# A Nanobody Against a DsrE/DsrF Family Protein

A tryptophan, with its broad aromatic ring, sits on a strand among charged and nonpolar neighbours. It belongs to our target, an intracellular sulfur oxidation DsrE/DsrF family protein from Pseudomonadota.

Target sequence: MTQDTQRPTLKVILHAPTAEAFERARSNATNLKRAAPDADVRIVANAQAVAAALDTAPSDLDALTWVCPNTLSRIGRDNREPLEVLDGPAVIEMARMQQAGWIYIRA

Starting nanobody: QLQLVESGGGLVQPGGSLRLSCEASGFTLSDYEAYWYRQAPGKQRELVAFITSSGITQYADSVKGRFTISRDNAKNTVYLQMNSLRPEDTAIYYCVTRPAGVIGADKYWGKGTPVTVSS

All structures and binding effects here are computed predictions, not experimental observations.

That tryptophan is W66. The nanobody's CDR3 loop lies against it and the target's R42, while CDR2 meets the target's D60, A63, E81 and P82. Mutations are always in the binder, and numbering runs sequentially along each chain, not by an antibody scheme.

## The CDR2 edge and the central strands

What happens with S to N at position 54, I to K at 56 and Q to H at 58? Originally, S54 grazes the target's E81, I56 rests on its E81 and P82, and Q58 lies against its D60.

Predicted affinity is essentially unchanged, so the starting design stays. The pose shifts and H58 gains a hydrogen bond to the backbone of target D60, but N54 and K56 keep the old contacts, with no salt bridge from the lysine.

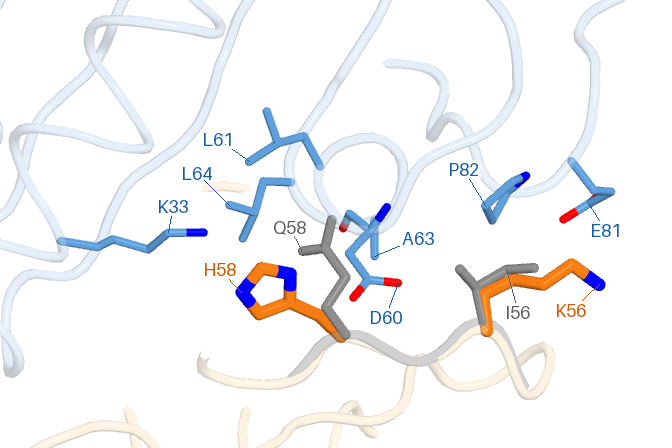
Q to H at position 58 and I to K at 56 near target D60, E81 and P82, with old side chains gray, new ones orange and target residues blue. These views use one predicted model apiece and draw its polar contacts as dashes; the description keeps to bonds found in a majority of the models.

How about E to A at position 33, I to R at 56 and R to N at 98? E33 has no steady partner, I56 meets target E81 and P82, and R98 forms a salt bridge with target D40, close to the like-charged R42.

This variant is predicted to impair binding severely, and it cannot be placed reliably. Losing the bridge may contribute, though the mutations cannot be separated.

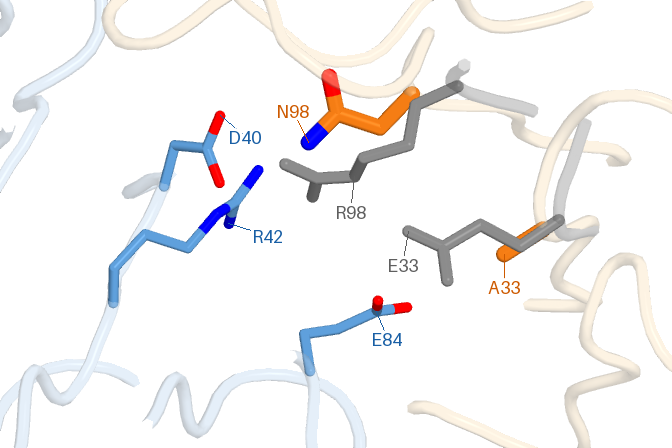
R to N at position 98 and E to A at 33, overlaid on the earlier pose near target D40, R42 and E84.

What does I to D at position 103 do? The isoleucine nestles against the target's R42, W66, L86 and M97.

Predicted affinity falls sharply, and no dependable pose emerges. Although target R42 offers a positive charge, the pocket is largely nonpolar, and stripping water from a carboxylate there is probably too costly.

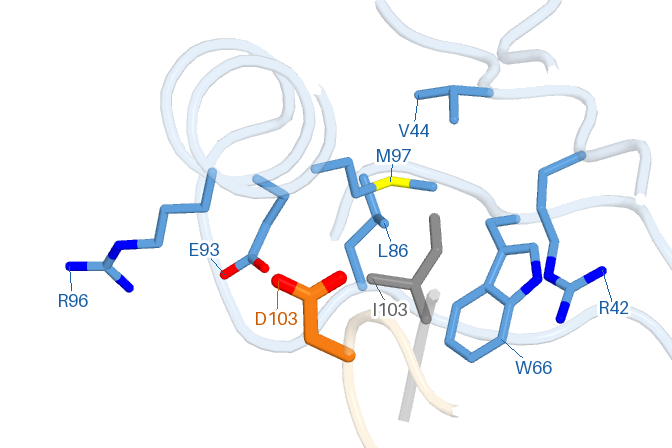
I to D at position 103, overlaid on the earlier pose among target R42, W66, L86 and M97.

Suppose we combine I to Q at position 56, Q to N at 58 and G to V at 104? I56 and Q58 cover target E81, P82 and D60, while G104 skims target M97 and W102.

The combination is expected to reduce affinity, and its placement is uncertain. Valine may crowd the loop, or CDR2 may lose useful packing.

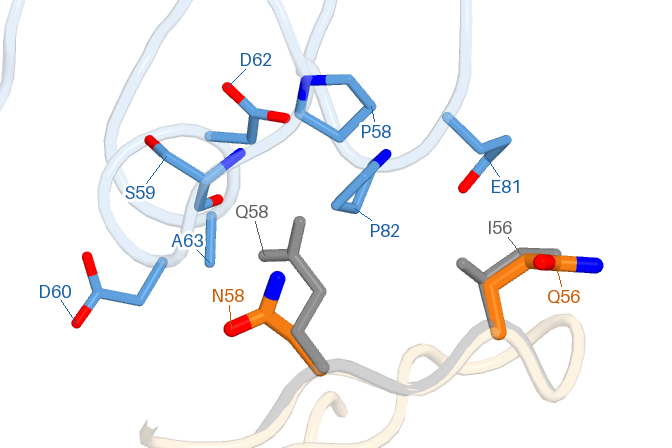
Q to N at position 58 and I to Q at 56, overlaid on the earlier pose near target D60, E81 and P82.

And Q to L at position 58, G to H at 101 and V to L at 102? Q58 leans on target D60, G101 brushes target W66, E84 and D87, and V102 just reaches W66.

These mutations are predicted to boost binding greatly, and all are carried forward in the best design so far. In a shifted pose, L58 contacts target K33, D60 and L64, H101 hydrogen-bonds to target E84, and L102 makes only light contact. The binder's L47 gains a backbone hydrogen bond with target P37, which binder Q44 leaves, while binder F50 and T52 settle against target L64 and A63, respectively. Added nonpolar packing and hydrogen bonding plausibly share the credit.

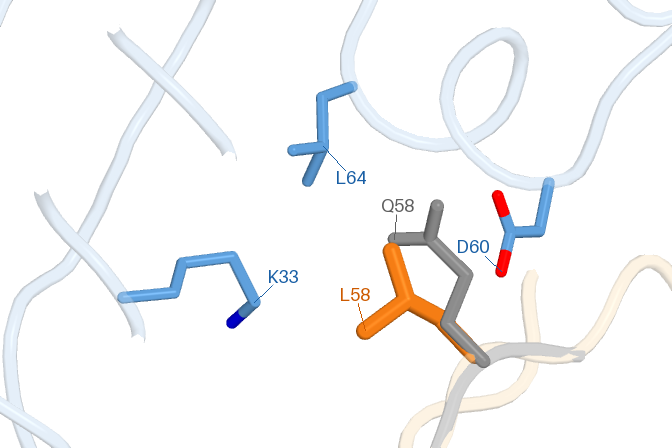
Q to L at position 58 beside target K33, D60 and L64, with the old binder overlaid on the new pose.

## CDR3 around the target's W66

What follows from H to A at position 101 alone? The histidine hydrogen-bonds to target E84.

The mutation is predicted to destabilize the complex substantially. A101 merely brushes target W66 and D87. A methyl group cannot donate a hydrogen bond, which suggests that histidine's reach to E84 matters.

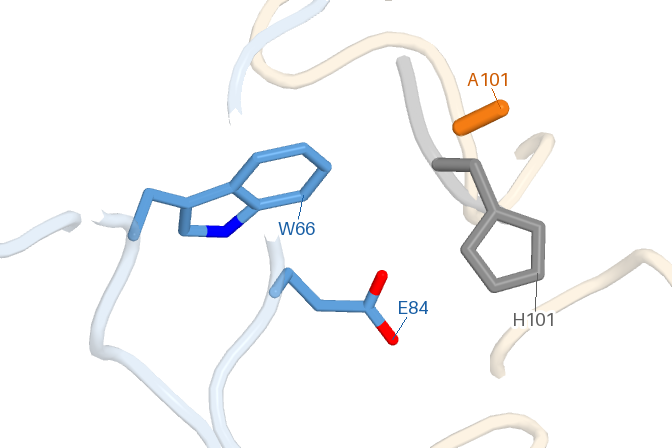
H to A at position 101 beside target W66 and E84.

What about T to N at position 57, H to N at 101 and I to Y at 103? T57 grazes target D60, H101 bonds to target E84, and I103 fills its pocket, now with a backbone hydrogen bond to target R42.

Predicted affinity drops steeply, with no trustworthy pose. Tyrosine may be too large for the pocket, and asparagine too short to replace histidine.

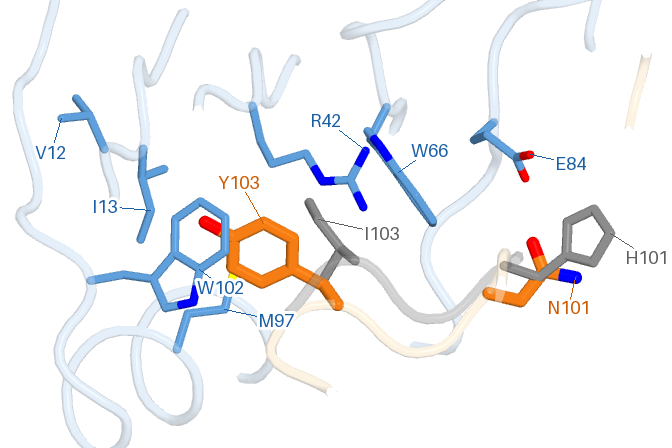
I to Y at position 103 and H to N at 101, overlaid on the earlier pose near target W66, E84 and M97.

How does I to L at position 103 fare? The isoleucine, an isomer of leucine, touches target R42, W66, L86 and M97.

It is predicted to diminish binding markedly. Yet L103 keeps those neighbours and the backbone hydrogen bond, and adds target V44, so the contacts do not explain the loss. Isoleucine's branch next to the backbone may suit the loop's shape better.

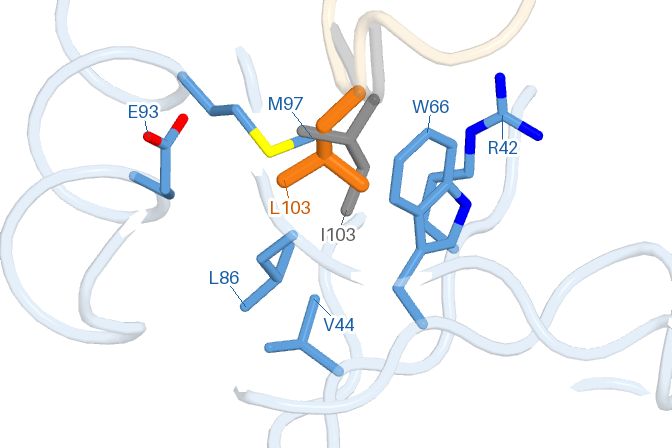
I to L at position 103 among target R42, V44, W66, L86 and M97.

## CDR1 and CDR2 beside the target's R42 and L64

What would E to R at position 33 do? In the best design so far, E33 forms a salt bridge with target R42.

A large fall in predicted affinity follows, and the pose is unresolved. The likely reason is that an attractive pair becomes two neighbouring positive charges.

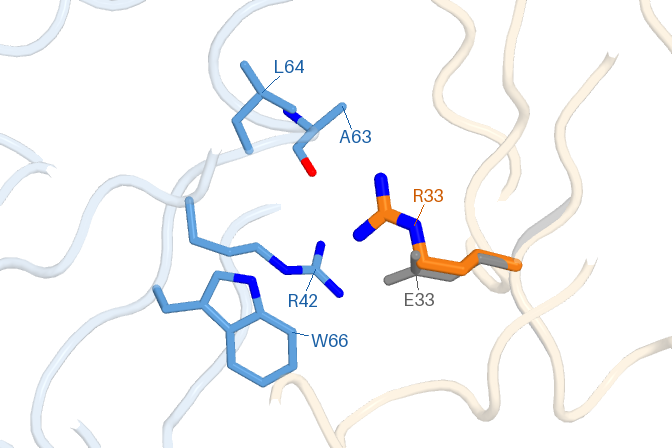
E to R at position 33, overlaid on the earlier pose near target R42 and W66.

Where do I to S at position 56, L to N at 58 and H to G at 101 lead? On the target, I56 touches P82, L58 touches K33, D60 and L64, and H101 bonds to E84.

Together they are expected to reduce affinity greatly. No reliable arrangement appears, but glycine cannot keep histidine's bond, and the polar replacements probably give up CDR2 packing.

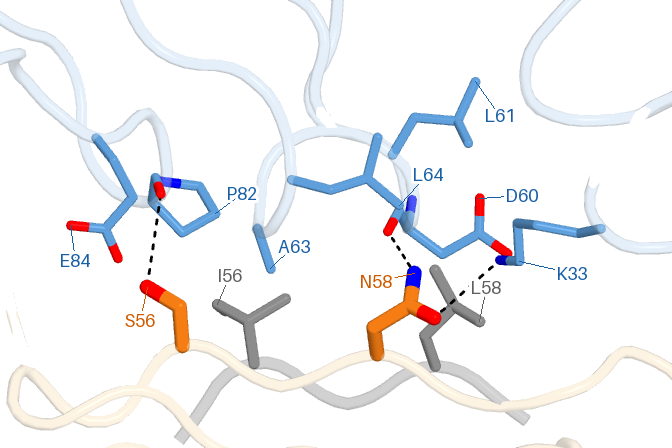
L to N at position 58 and I to S at 56 near target K33, D60, L64 and P82.

What of F to I at position 50? The phenylalanine ring presses against target A63 and L64.

This mutation is predicted to improve binding, and it joins the best design so far. I50 only grazes target L64, so direct contacts do not account for the gain. Perhaps a smaller nonpolar side chain lets the surrounding surfaces fit more comfortably.

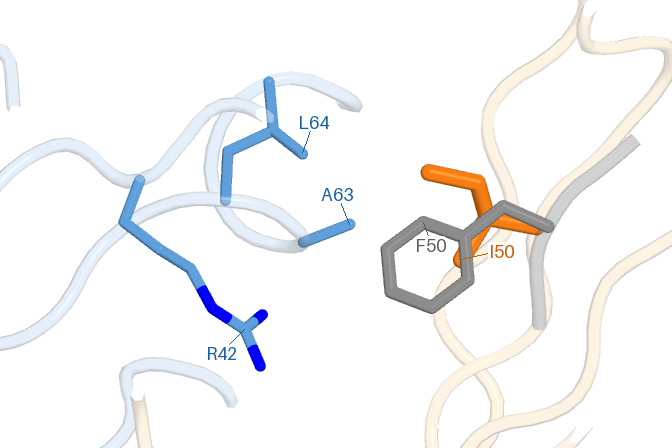
F to I at position 50 near target R42, A63 and L64.

## The strand face and its acidic borders

How does R to K at position 98 play out? The arginine pairs with target D40 while lying near target R42.

Predicted affinity falls a long way. K98 loses the salt bridge but stays near R42's like charge, and a new hydrogen bond from binder Y35 to target R42 does not compensate. Arginine's longer reach and forked tip probably matter as well as its charge.

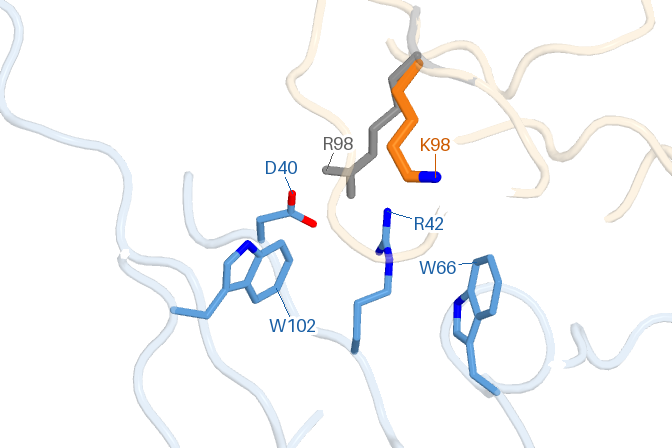
R to K at position 98 near target D40 and R42.

What if we make T to A at position 52, H to S at 101 and I to T at 103? T52 rests on target A63, H101 bonds to target E84, and I103 occupies the pocket beside target W66.

The variant is predicted to destabilize the complex severely, leaving its geometry uncertain. Serine may fall short of E84, and threonine, though branched like isoleucine, is smaller and more polar. No mutation can be singled out.

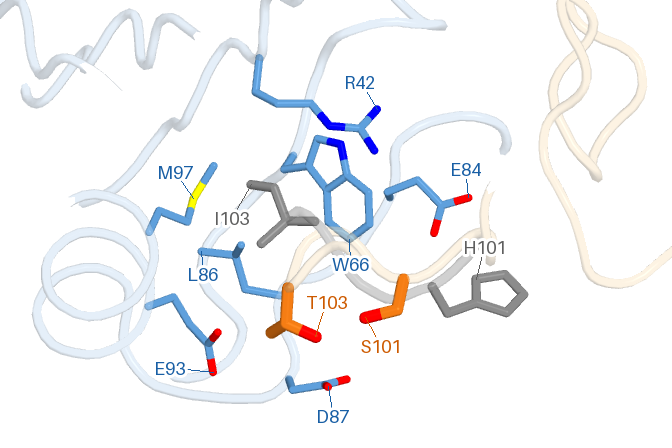
I to T at position 103 and H to S at 101, overlaid on the earlier pose near target R42, W66 and E84.

And L to I at position 102? This leucine lightly touches target R42, W66 and D87.

Predicted affinity holds about level, and L102 is retained. I102 still skims R42 and W66, so branching probably matters little at such a loose contact.

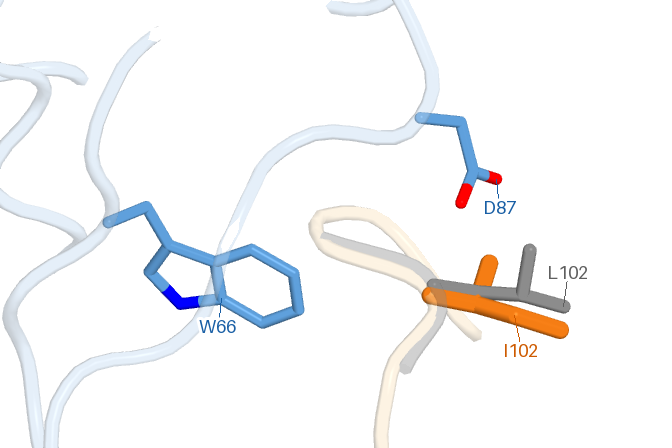
L to I at position 102 beside target W66 and D87.

What comes of A to L at position 100? The alanine just reaches target W66 and E84.

It is predicted to impair binding heavily, and the nanobody finds no convincing placement. There may be too little room for leucine, since light contact need not mean an empty cavity.

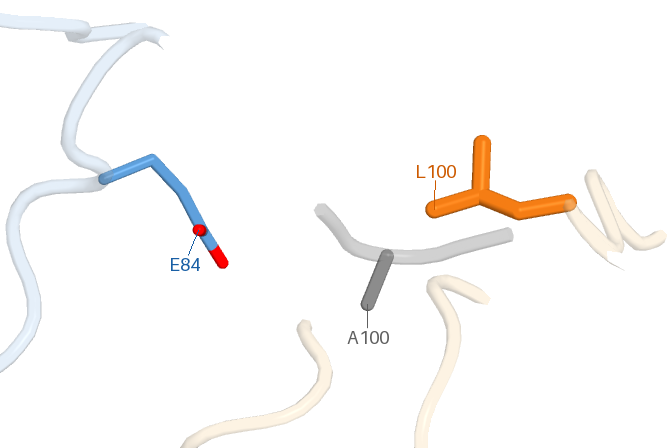
A to L at position 100, overlaid on the earlier pose beside target E84.

What should we expect from Y to W at position 35? The tyrosine makes glancing contact with target R42.

Tryptophan is expected to reduce affinity sharply. W35 brushes target D40 instead, a small change in contacts that leaves the loss unexplained. The bulkier ring might disturb neighbouring binder side chains.

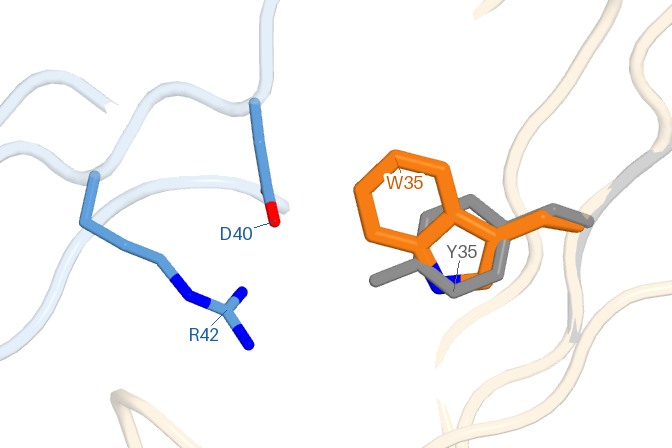
Y to W at position 35 near target D40 and R42.

## The flanks of the pocket

What is the effect of L to G at position 58? The leucine now lies against target D60 and L64.

Predicted affinity plunges, and no pose is well supported. Glycine removes the side chain and loosens the backbone, so lost packing and added flexibility are both plausible causes.

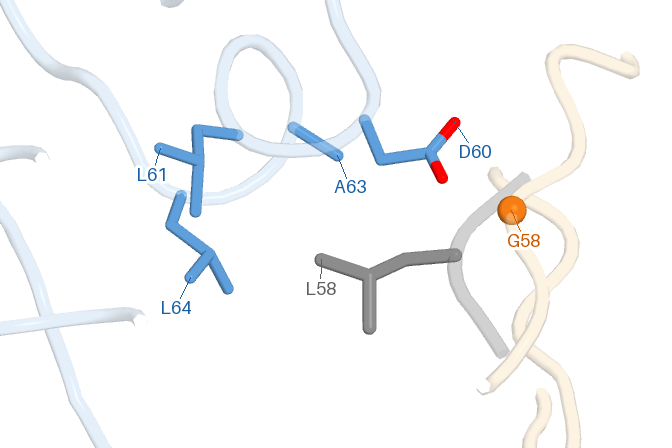
L to G at position 58 near target D60 and L64.

How does E to R at position 33 behave with binder I50 in place? The glutamate bridges to target R42 but also sits near the like-charged target E84.

Again it is predicted to diminish binding greatly, without a settled pose. Any attraction to E84 apparently cannot repay losing the bridge and confronting R42.

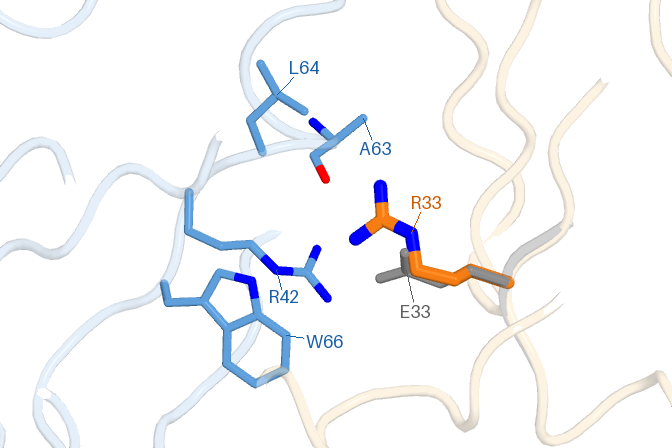
E to R at position 33, overlaid on the earlier pose near target R42, L64 and W66.

What happens with L to I at position 102, G to L at 104 and K to H at 107? On the target, R42, W66 and D87 lightly meet binder L102, M97 and W102 lightly meet binder G104, and D40 forms a salt bridge with binder K107.

This set is predicted to destabilize the complex strongly, and its contacts cannot be read reliably. Since I102 alone changes little, suspicion falls on crowding at 104 or on replacing lysine with a mostly uncharged histidine.

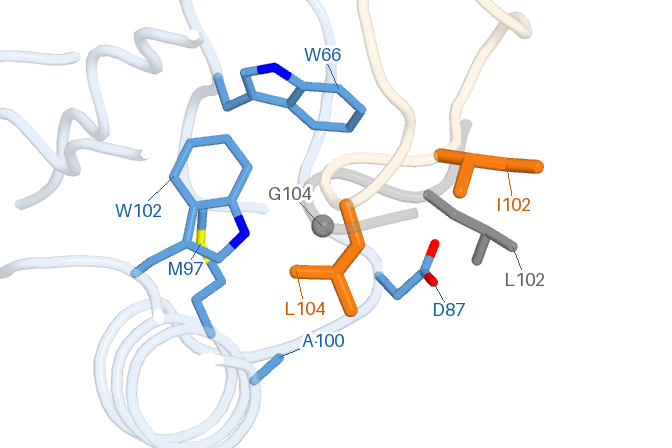
G to L at position 104 and L to I at 102 near target W66, M97 and W102.

## The whole interface

The best design overall carries F to I at position 50, Q to L at 58, G to H at 101 and V to L at 102. Its predicted affinity is far above that of the start, and its interface is modelled with confidence.

Final nanobody: QLQLVESGGGLVQPGGSLRLSCEASGFTLSDYEAYWYRQAPGKQRELVAIITSSGITLYADSVKGRFTISRDNAKNTVYLQMNSLRPEDTAIYYCVTRPAHLIGADKYWGKGTPVTVSS

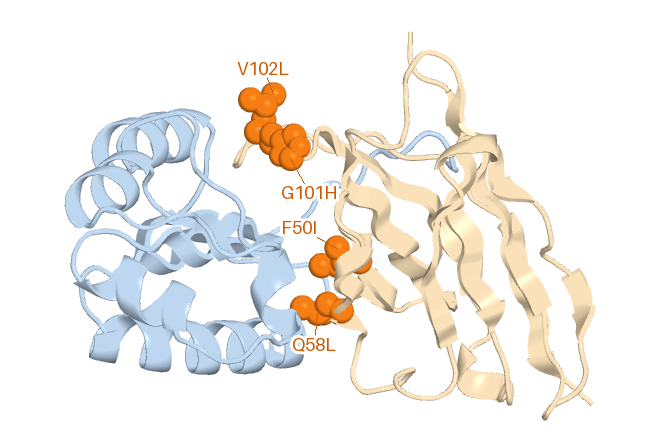
The final complex, with the target pale blue, the binder pale orange and side chains that differ from the start as orange spheres.

So what does this target want? At the centre, the predictions favor isoleucine at binder position 103, against target R42, W66, L86 and M97, where even leucine is a poor substitute. Around it they favor matched polar partners: binder H101 for target E84, binder E33 for target R42, and binder R98 for target D40. Binder K107 also pairs with D40, though it is never changed alone.

Along CDR2, they favor leucine at 58 against target D60 and L64, and isoleucine over phenylalanine at 50, with binder T52 and I56 covering target A63 and P82. The framework adds modelled support: binder L47 and Q44 hydrogen-bond to target P37 and D38, and binder D61 and K64 form salt bridges with target R34 and D60, respectively.

The predictions argue against a negative charge at 103, a reversed charge at 33, lysine at 98, stripped-down side chains at 58 or 101, and extra bulk at 35, 100 and possibly 104.